The target was a LysR family transcriptional regulator from the Terrabacteria group.

Target sequence: MELRTLRYFLAVAGEENITKAADILHVTQPTLSRQMIDLEKELGTTLMLRGKSRLTLTDDGIFFRQRAEEIVELADRLDKGFWM

Starting nanobody, numbered sequentially along the chain: QVQLQESGGGLVQAGGSLRLSCAASGGTISTYSMAWFRQAPGKAREFAAGITGGRDLTDYEDSVKGRFTISRDNAKNTMYLQMNSLKPEDTAVYYCAAFEGYSVALLGYDDVYDYWGKGTQVTVSS

The predicted pose of the binder on its target:
Amino acid sequence: MELRTLRYFLAVAGEENITKAADILHVTQPTLSRQMIDLEKELGTTLMLRGKSRLTLTDDGIFFRQRAEEIVELADRLDKGFWM
Amino acid sequence: QVQLQESGGGLVQAGGSLRLSCAASGGTISTYSMAWFRQAPGKAREFAAGITGGRDLTDYEDSVKGRFTISRDNAKNTMYLQMNSLKPEDTAVYYCAAFEGYSVALLGYDDVYDYWGKGTQVTVSS
């Protein structure tokens, strides 16, 4: 599991739309889809649901989002610590 | 290397039923998400129904919801599509497809599927 994959997932969850998330991340939609498939395979669970007009999260997805936010924040604080 | 073979297509009158089968070889399907896509003459290929690996979560396109039921028998390494209350607009070539993963949100995206069958014709006459 890479930090980039967590940032990708957070973008998908925040935009509630994989195509919009891909645009913001400057990657192709097939690339982002593959990353999300691989993430769910690594975790052995489903994180996301196909909503009628928007993507939503499973209970596992909500839990993972919260953990991913904490990990990314910690990584960002660590990075800032080196510049100080 | 999963290989997929559809069967069960044919000609049926409106209101009738058909059951499509997608037999897999070269790997077990239990960790694979699988789907049926269909393509009517002169139209783009569209998602009809899908089932995730692992927990068998299902999703359906609105136009088939309540009429089509997707299922899987891991012991037979086969996915099925039960099609009831068929309409002339259901006429299409039906393709089965698979990718390894659990993503229910991505079942409808044809570019995530690594393996495809050759298709089976379903014709619904009025």

All structures and outcomes here were computed rather than measured, so every statement about binding is a prediction.

## Mutant 1: Tyr102Val

Tyr102Val, in the binder's CDR3 loop, left the modelled interface about as good as before. The tyrosine had rested against the target's Lys41, Gly44 and Thr45, with a backbone hydrogen bond to Thr46. Valine could not be placed reliably, but the result suggested that the aromatic ring was dispensable. The starting design remained the running best.

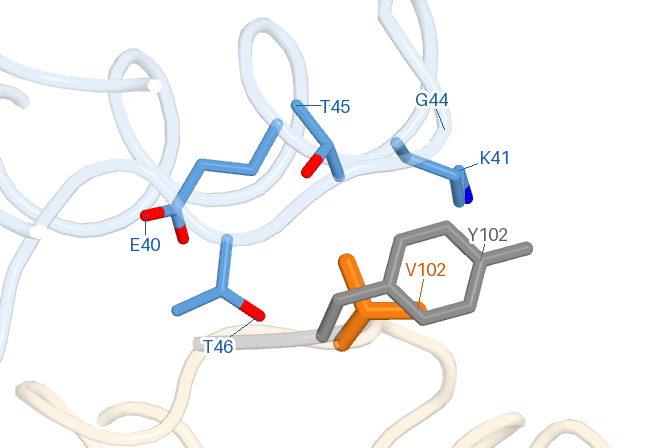
Tyr102Val beside target Glu40, Lys41, Gly44, Thr45 and Thr46, with the old side chain gray, the new one orange and target residues blue. In every panel, a dashed line is a polar contact in that particular model; a bond that most other predictions lack is treated as absent in the text.

## Mutant 2: Ala105Met

With Ala105Met in CDR3, the modelled interface deteriorated. Alanine had tucked its methyl group against the target's Met48 and Leu49. The mutant gave no dependable binding geometry, so crowding is only an inference, but methionine may have been too long for this spot.

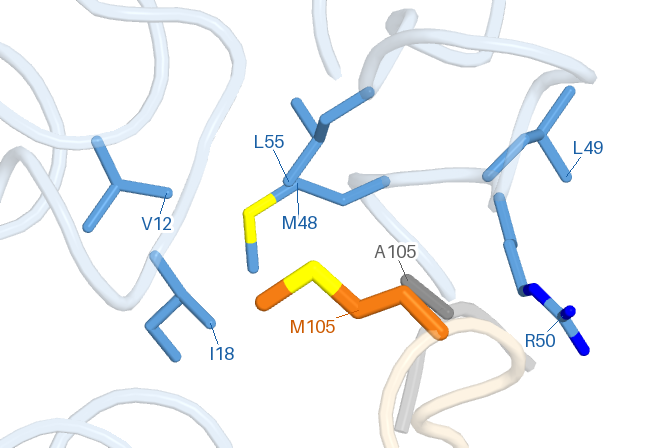
Ala105Met among target residues including Ile18, Met48, Leu49 and Arg50.

## Mutant 3: Glu100Lys

Reversing a CDR3 charge with Glu100Lys made the modelled interface deteriorate. Glutamate had lain against the target's Lys41 and formed a salt bridge with it. The new side chain's position was uncertain, though exchanging an attractive pair for two positive charges was a likely cost.

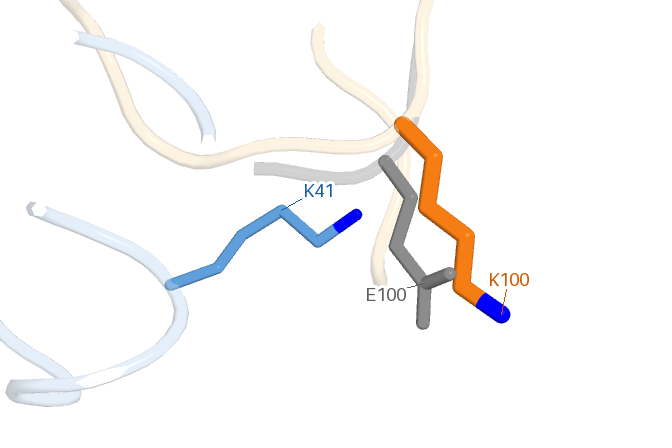
Glu100Lys next to target Lys41.

## Mutant 4: Tyr102Gly

The modelled interface deteriorated with Tyr102Gly in CDR3. No trustworthy arrangement emerged, but glycine had no side chain to replace tyrosine's against target Lys41, Gly44 and Thr45. Since valine had been tolerated, the position seemed to need some bulk, or a less flexible backbone than glycine provides.

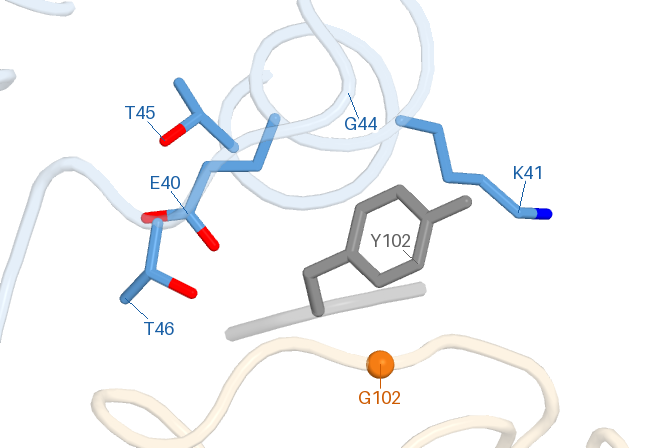
Tyr102Gly with target Glu40, Lys41, Gly44, Thr45 and Thr46.

## Mutant 5: Asp56Gly

Asp56Gly, in CDR2, made no appreciable difference to the modelled interface. Neither aspartate nor glycine kept a consistent contact with the target, which probably explained why removing the charge mattered so little. The substitution was not carried forward.

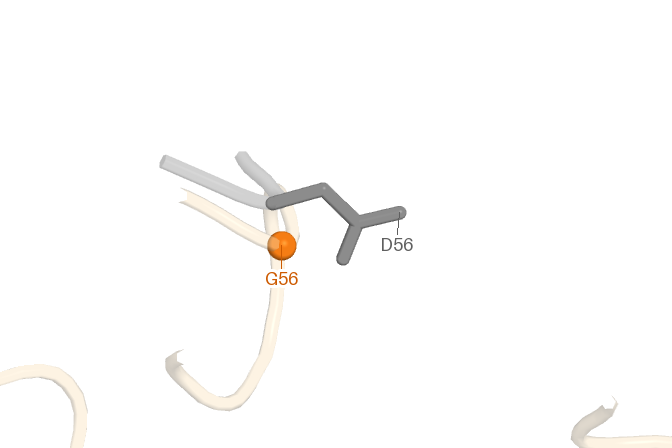
Asp56Gly, with no target residue near enough to be drawn.

## Mutant 6: Gly101Tyr

After the CDR3 substitution Gly101Tyr, the modelled interface deteriorated. Glycine had only grazed the target's Ile37 and Lys41, and the mutant had no clear way of sitting on the target. There may have been no room for a ring, or the loop may have needed a backbone bend that glycine makes easily.

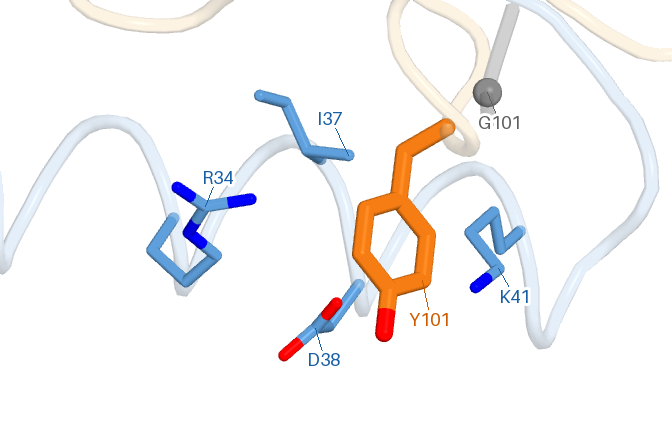
Gly101Tyr laid onto the earlier design's pose, near target Arg34, Ile37, Asp38 and Lys41.

## Mutant 7: Val112Tyr

Val112Tyr, further along CDR3, caused the modelled interface to deteriorate. Valine had met the target's Ile37, a natural pairing of compact hydrophobic side chains. Tyrosine's contacts could not be established, but its much larger ring plausibly disturbed that fit.

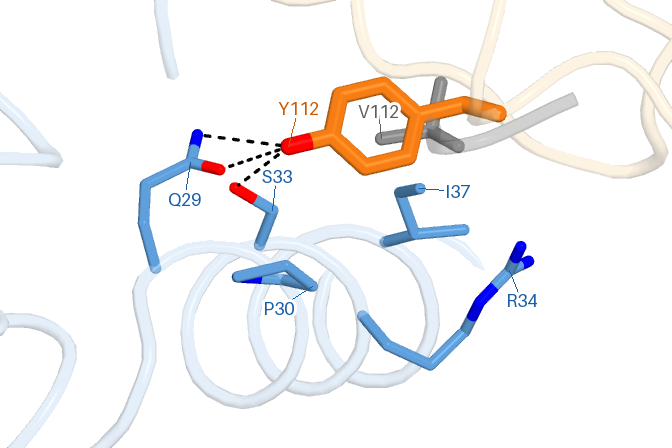
Val112Tyr alongside target Gln29, Pro30, Ser33, Arg34 and Ile37.

## Mutant 8: Val112Pro

When the same position was changed by Val112Pro, the modelled interface deteriorated. The prediction was too uncertain to show whether anything replaced valine's contact with target Ile37. Proline is compact, but it restricts the backbone and lacks an amide hydrogen, so loop geometry may have mattered here as well as size.

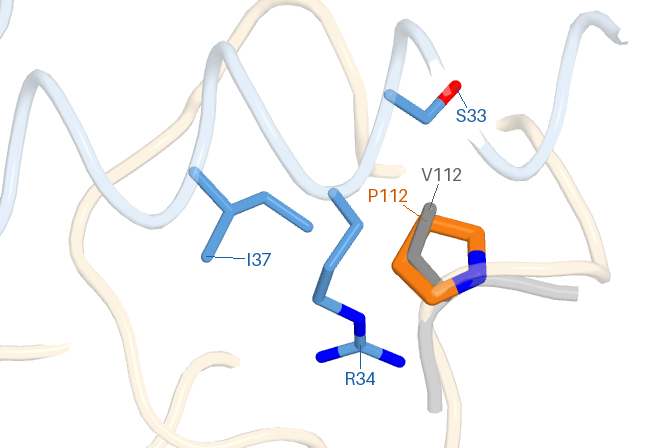
Val112Pro near target Ser33, Arg34 and Ile37.

## Mutant 9: Tyr102Ile

Tyr102Ile in CDR3 improved the modelled interface, and this mutant became the running best. Isoleucine kept the contacts with target Lys41, Gly44 and Thr45 and added Glu40. The backbone hydrogen bond to target Thr46 was no longer seen, nor was the salt bridge between binder Glu61 and target Arg50.

A branched aliphatic side chain seemed to suit this junction of helix and loop, where even charged residues offer carbon atoms to lean on. That reading fitted the whole series: glycine offered too little, valine matched tyrosine, and isoleucine, one carbon larger than valine, did better.

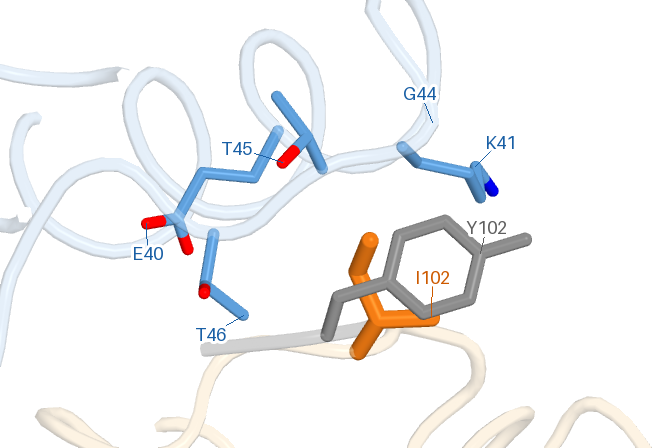
Tyr102Ile with target Glu40, Lys41, Gly44, Thr45 and Thr46.

## Mutant 10: Ser103Pro

The modelled interface deteriorated sharply with Ser103Pro in CDR3. Serine had made a hydrogen bond to the target's Glu40. Proline has neither a hydroxyl nor a backbone hydrogen to donate to a carboxylate, and it may also have bent the loop, although no reliable structure was available to confirm either effect.

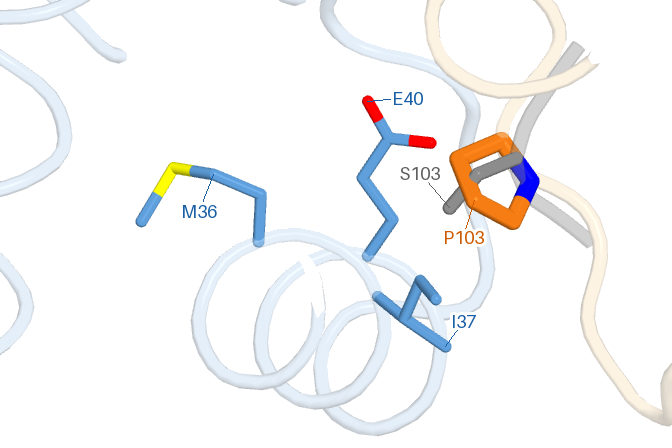
Ser103Pro beside target Met36, Ile37 and Glu40.

## Mutant 11: Ser103Asn

Ser103Asn, at the same CDR3 position, brought a large deterioration in the modelled interface. Asparagine could in principle have replaced serine's hydrogen bond to target Glu40, yet the mutant found no convincing placement. Polarity alone was apparently not enough, and serine's short reach probably mattered too.

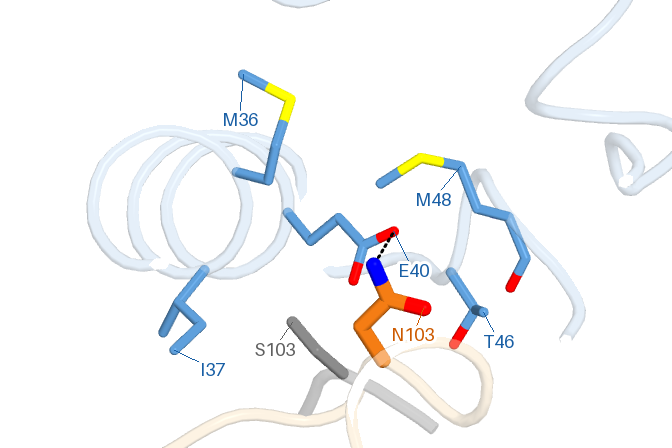
Ser103Asn among target Met36, Ile37, Glu40, Thr46 and Met48.

## Mutant 12: Asp111Asn

With Asp111Asn in CDR3, the modelled interface improved. Aspartate had rested on the target's Pro30; asparagine did the same and added a hydrogen bond to Gln29. The two side chains are nearly identical in shape, but the neutral amide can donate hydrogen bonds as well as accept them, which may have made it a better partner for glutamine. Asp111Asn joined Tyr102Ile in the running best.

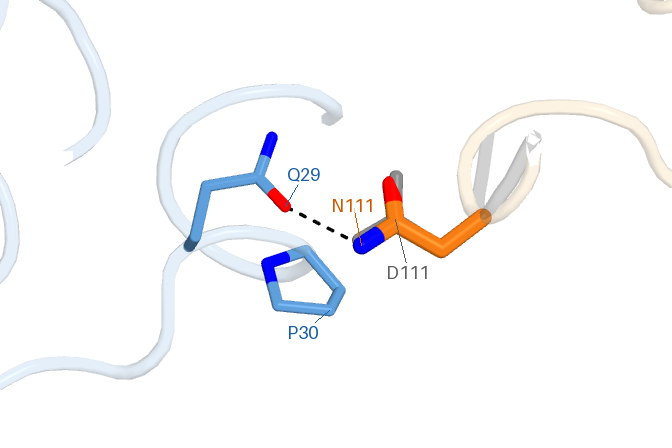
Asp111Asn next to target Gln29 and Pro30.

## Mutant 13: Leu106Ile

Moving a side-chain branch in CDR3 with Leu106Ile improved the modelled interface. Isoleucine preserved leucine's contacts with target Ser33 and Ile37 and also reached Ile18. Binder Ser103 settled against target Ile37, while a salt bridge between binder Asp62 and target Lys52 disappeared. Leucine and isoleucine are isomers, so the gain likely came from a better match of shape. The substitution was kept.

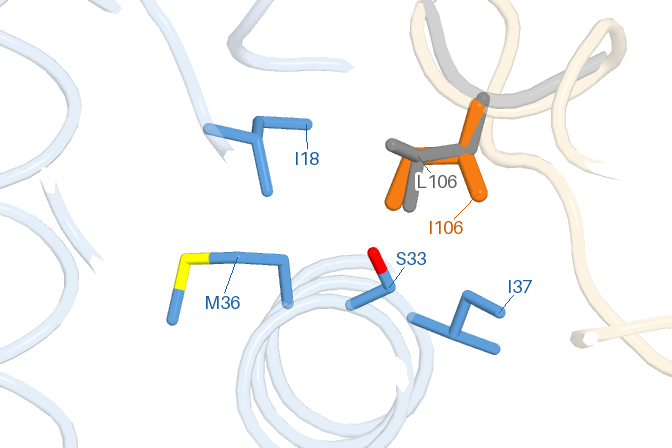
Leu106Ile with target Ile18, Ser33, Met36 and Ile37.

## Mutant 14: Leu57Ala

Leu57Ala shortened a CDR2 side chain, and the modelled interface deteriorated. Leucine had leaned on the target's Thr46, whereas alanine made no lasting contact, presumably because it could not reach. Around target Arg50, binder Glu61 regained its salt bridge and binder Tyr60 lost a backbone hydrogen bond. The running best kept its leucine.

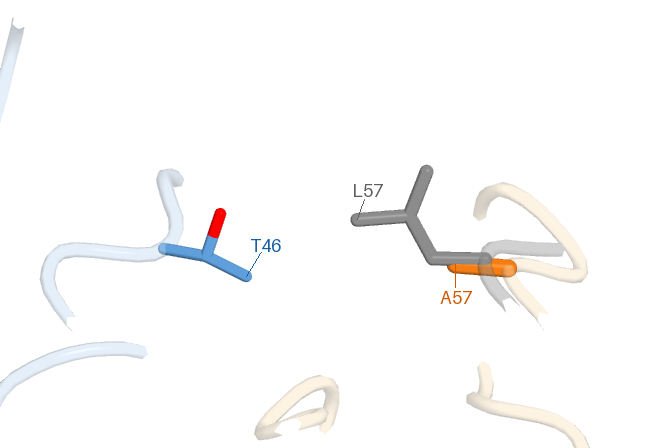
Leu57Ala near target Thr46.

## Mutant 15: Tyr109Gly

After Tyr109Gly in CDR3, the modelled interface deteriorated severely. Tyrosine had spread across the target's Ile18 and Gln29, and without it the binder could not be positioned with any certainty. Losing a broad contact surface and loosening the loop could both have contributed.

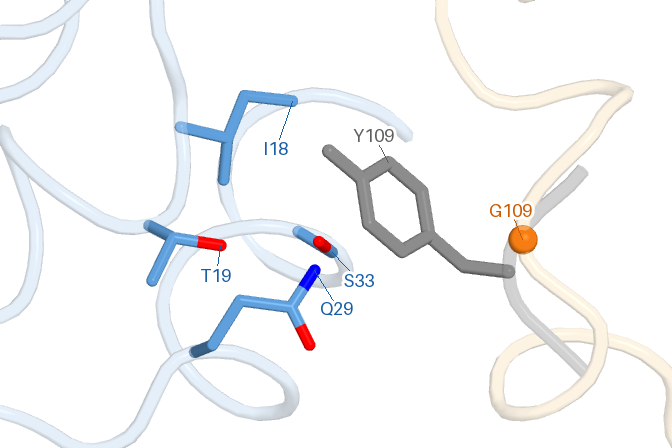
Tyr109Gly alongside target Ile18, Thr19, Gln29 and Ser33.

## Mutant 16: Asp114Trp

The modelled interface deteriorated with Asp114Trp, near the end of CDR3. Aspartate had formed a salt bridge with the target's Arg34, while tryptophan found no stable partner. Binder Val112 also lost its backbone hydrogen bond to Arg34, suggesting that the aspartate had helped hold the arginine in place.

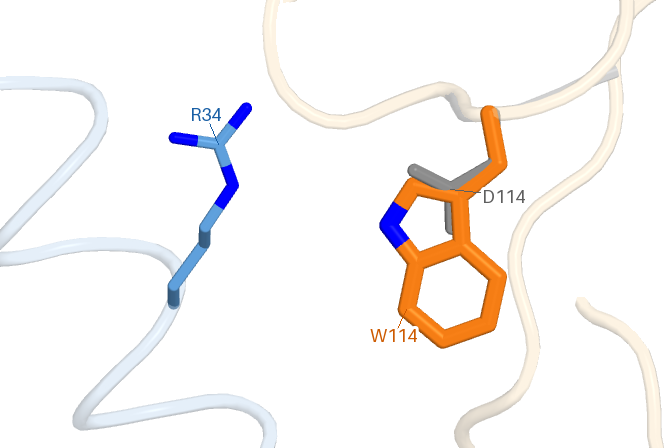
Asp114Trp beside target Arg34.

## Mutant 17: Gly101Trp

Gly101Trp in CDR3 made the modelled interface deteriorate steeply. Glycine had just brushed target Ile37 and Lys41, and the tryptophan mutant's contacts remained unresolved. Together with the tyrosine result, this implied that light contact at position 101 did not mean there was space for an aromatic ring.

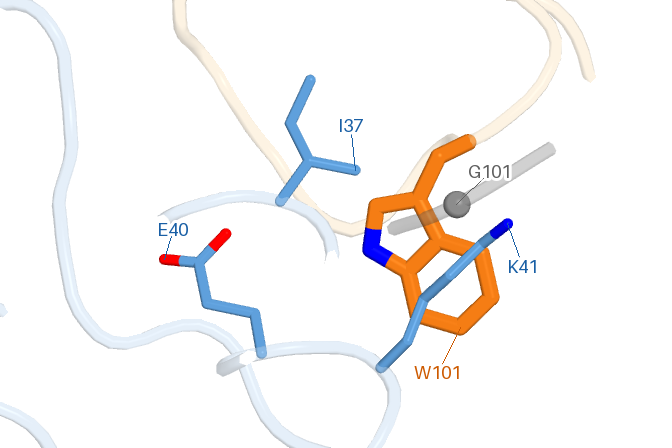
Gly101Trp near target Ile37, Glu40 and Lys41.

## Mutant 18: Gly108Tyr

Gly108Tyr added a ring to CDR3, and the modelled interface improved. Glycine had made no persistent contact, but tyrosine lay against the target's Arg50, and aromatic rings often pair well with arginine's flat, positively charged end.

The surroundings shifted too. Binder Glu61 recovered its salt bridge to that arginine, binder Tyr60 lost its backbone hydrogen bond to it, and binder Val104 came away from target Thr46 and Leu49. The gains apparently outweighed the losses, and Gly108Tyr entered the running best.

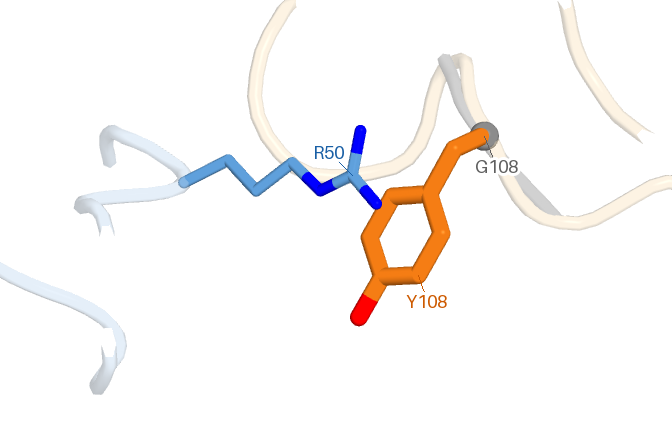
Gly108Tyr next to target Arg50.

## Mutant 19: Asn111Arg

With Asn111Arg in CDR3, the modelled interface deteriorated greatly. Arginine still touched the target's Pro30 but lacked asparagine's hydrogen bond to Gln29. Binder Tyr109 gained a hydrogen bond to target Gln29 and a contact with Pro30, while leaving Ile18. The long, charged side chain may have disrupted an arrangement that suited a short amide, and the substitution was dropped.

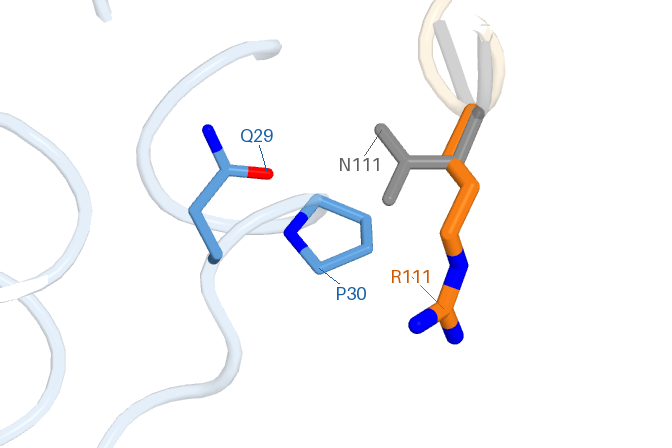
Asn111Arg with target Gln29 and Pro30.

## The final design

The overall best was mutant 18, which combined Tyr102Ile, Leu106Ile, Gly108Tyr and Asp111Asn, all in CDR3. Its modelled interface was confidently predicted and greatly improved over that of the starting nanobody.

Final sequence: QVQLQESGGGLVQAGGSLRLSCAASGGTISTYSMAWFRQAPGKAREFAAGITGGRDLTDYEDSVKGRFTISRDNAKNTMYLQMNSLKPEDTAVYYCAAFEGISVAILYYDNVYDYWGKGTQVTVSS

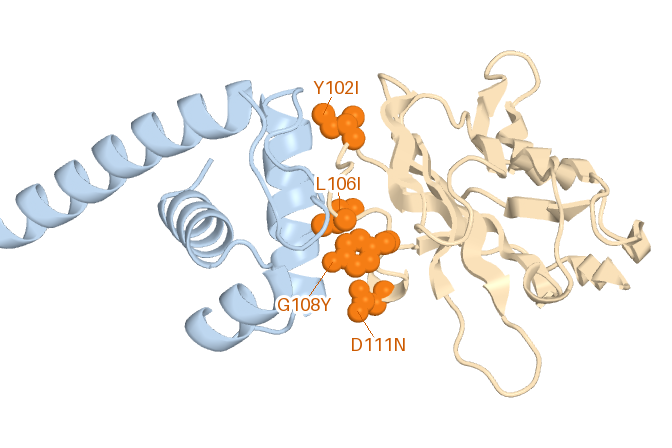
The final complex, with the target pale blue, the binder pale orange and the side chains that differ from the start shown as orange spheres.

## What this target wants from a binder

The predictions favored a CDR3 closely fitted to the target helix carrying Arg34, Ile37, Glu40 and Lys41. In the final model, binder Phe99, Ser103, Ile106 and Val112 all gathered around target Ile37, and binder Ile102 covered the end of the helix and the following loop. Branched hydrophobic side chains did best at binder positions 102, 106 and 112. Small residues were preferred at 101, 103 and 105: glycine, serine hydrogen-bonded to target Glu40, and alanine against target Met48 and Leu49.

On one flank, the models favored keeping binder Tyr109 over target Ile18 and Gln29, with a short neutral amide at binder position 111 to hydrogen-bond to the glutamine. On the other, they favored leucine over alanine at binder position 57 to reach target Thr46. The target's arginines were met by acidic binder residues: Asp114 for Arg34, and Asp59 and the framework's Glu61 for Arg50, joined by the ring of Tyr108.

The predictions argued against aromatic rings at binder positions 101, 112 and 114, methionine at 105, proline at 103 or 112, and asparagine at 103. They also disfavored stripping 102 or 109 down to glycine and placing a positive charge at 100 or 111. Most predicted gains came from refining the shape or hydrogen bonding of an existing contact, and added bulk helped only at 108, where the new ring could lie against target Arg50.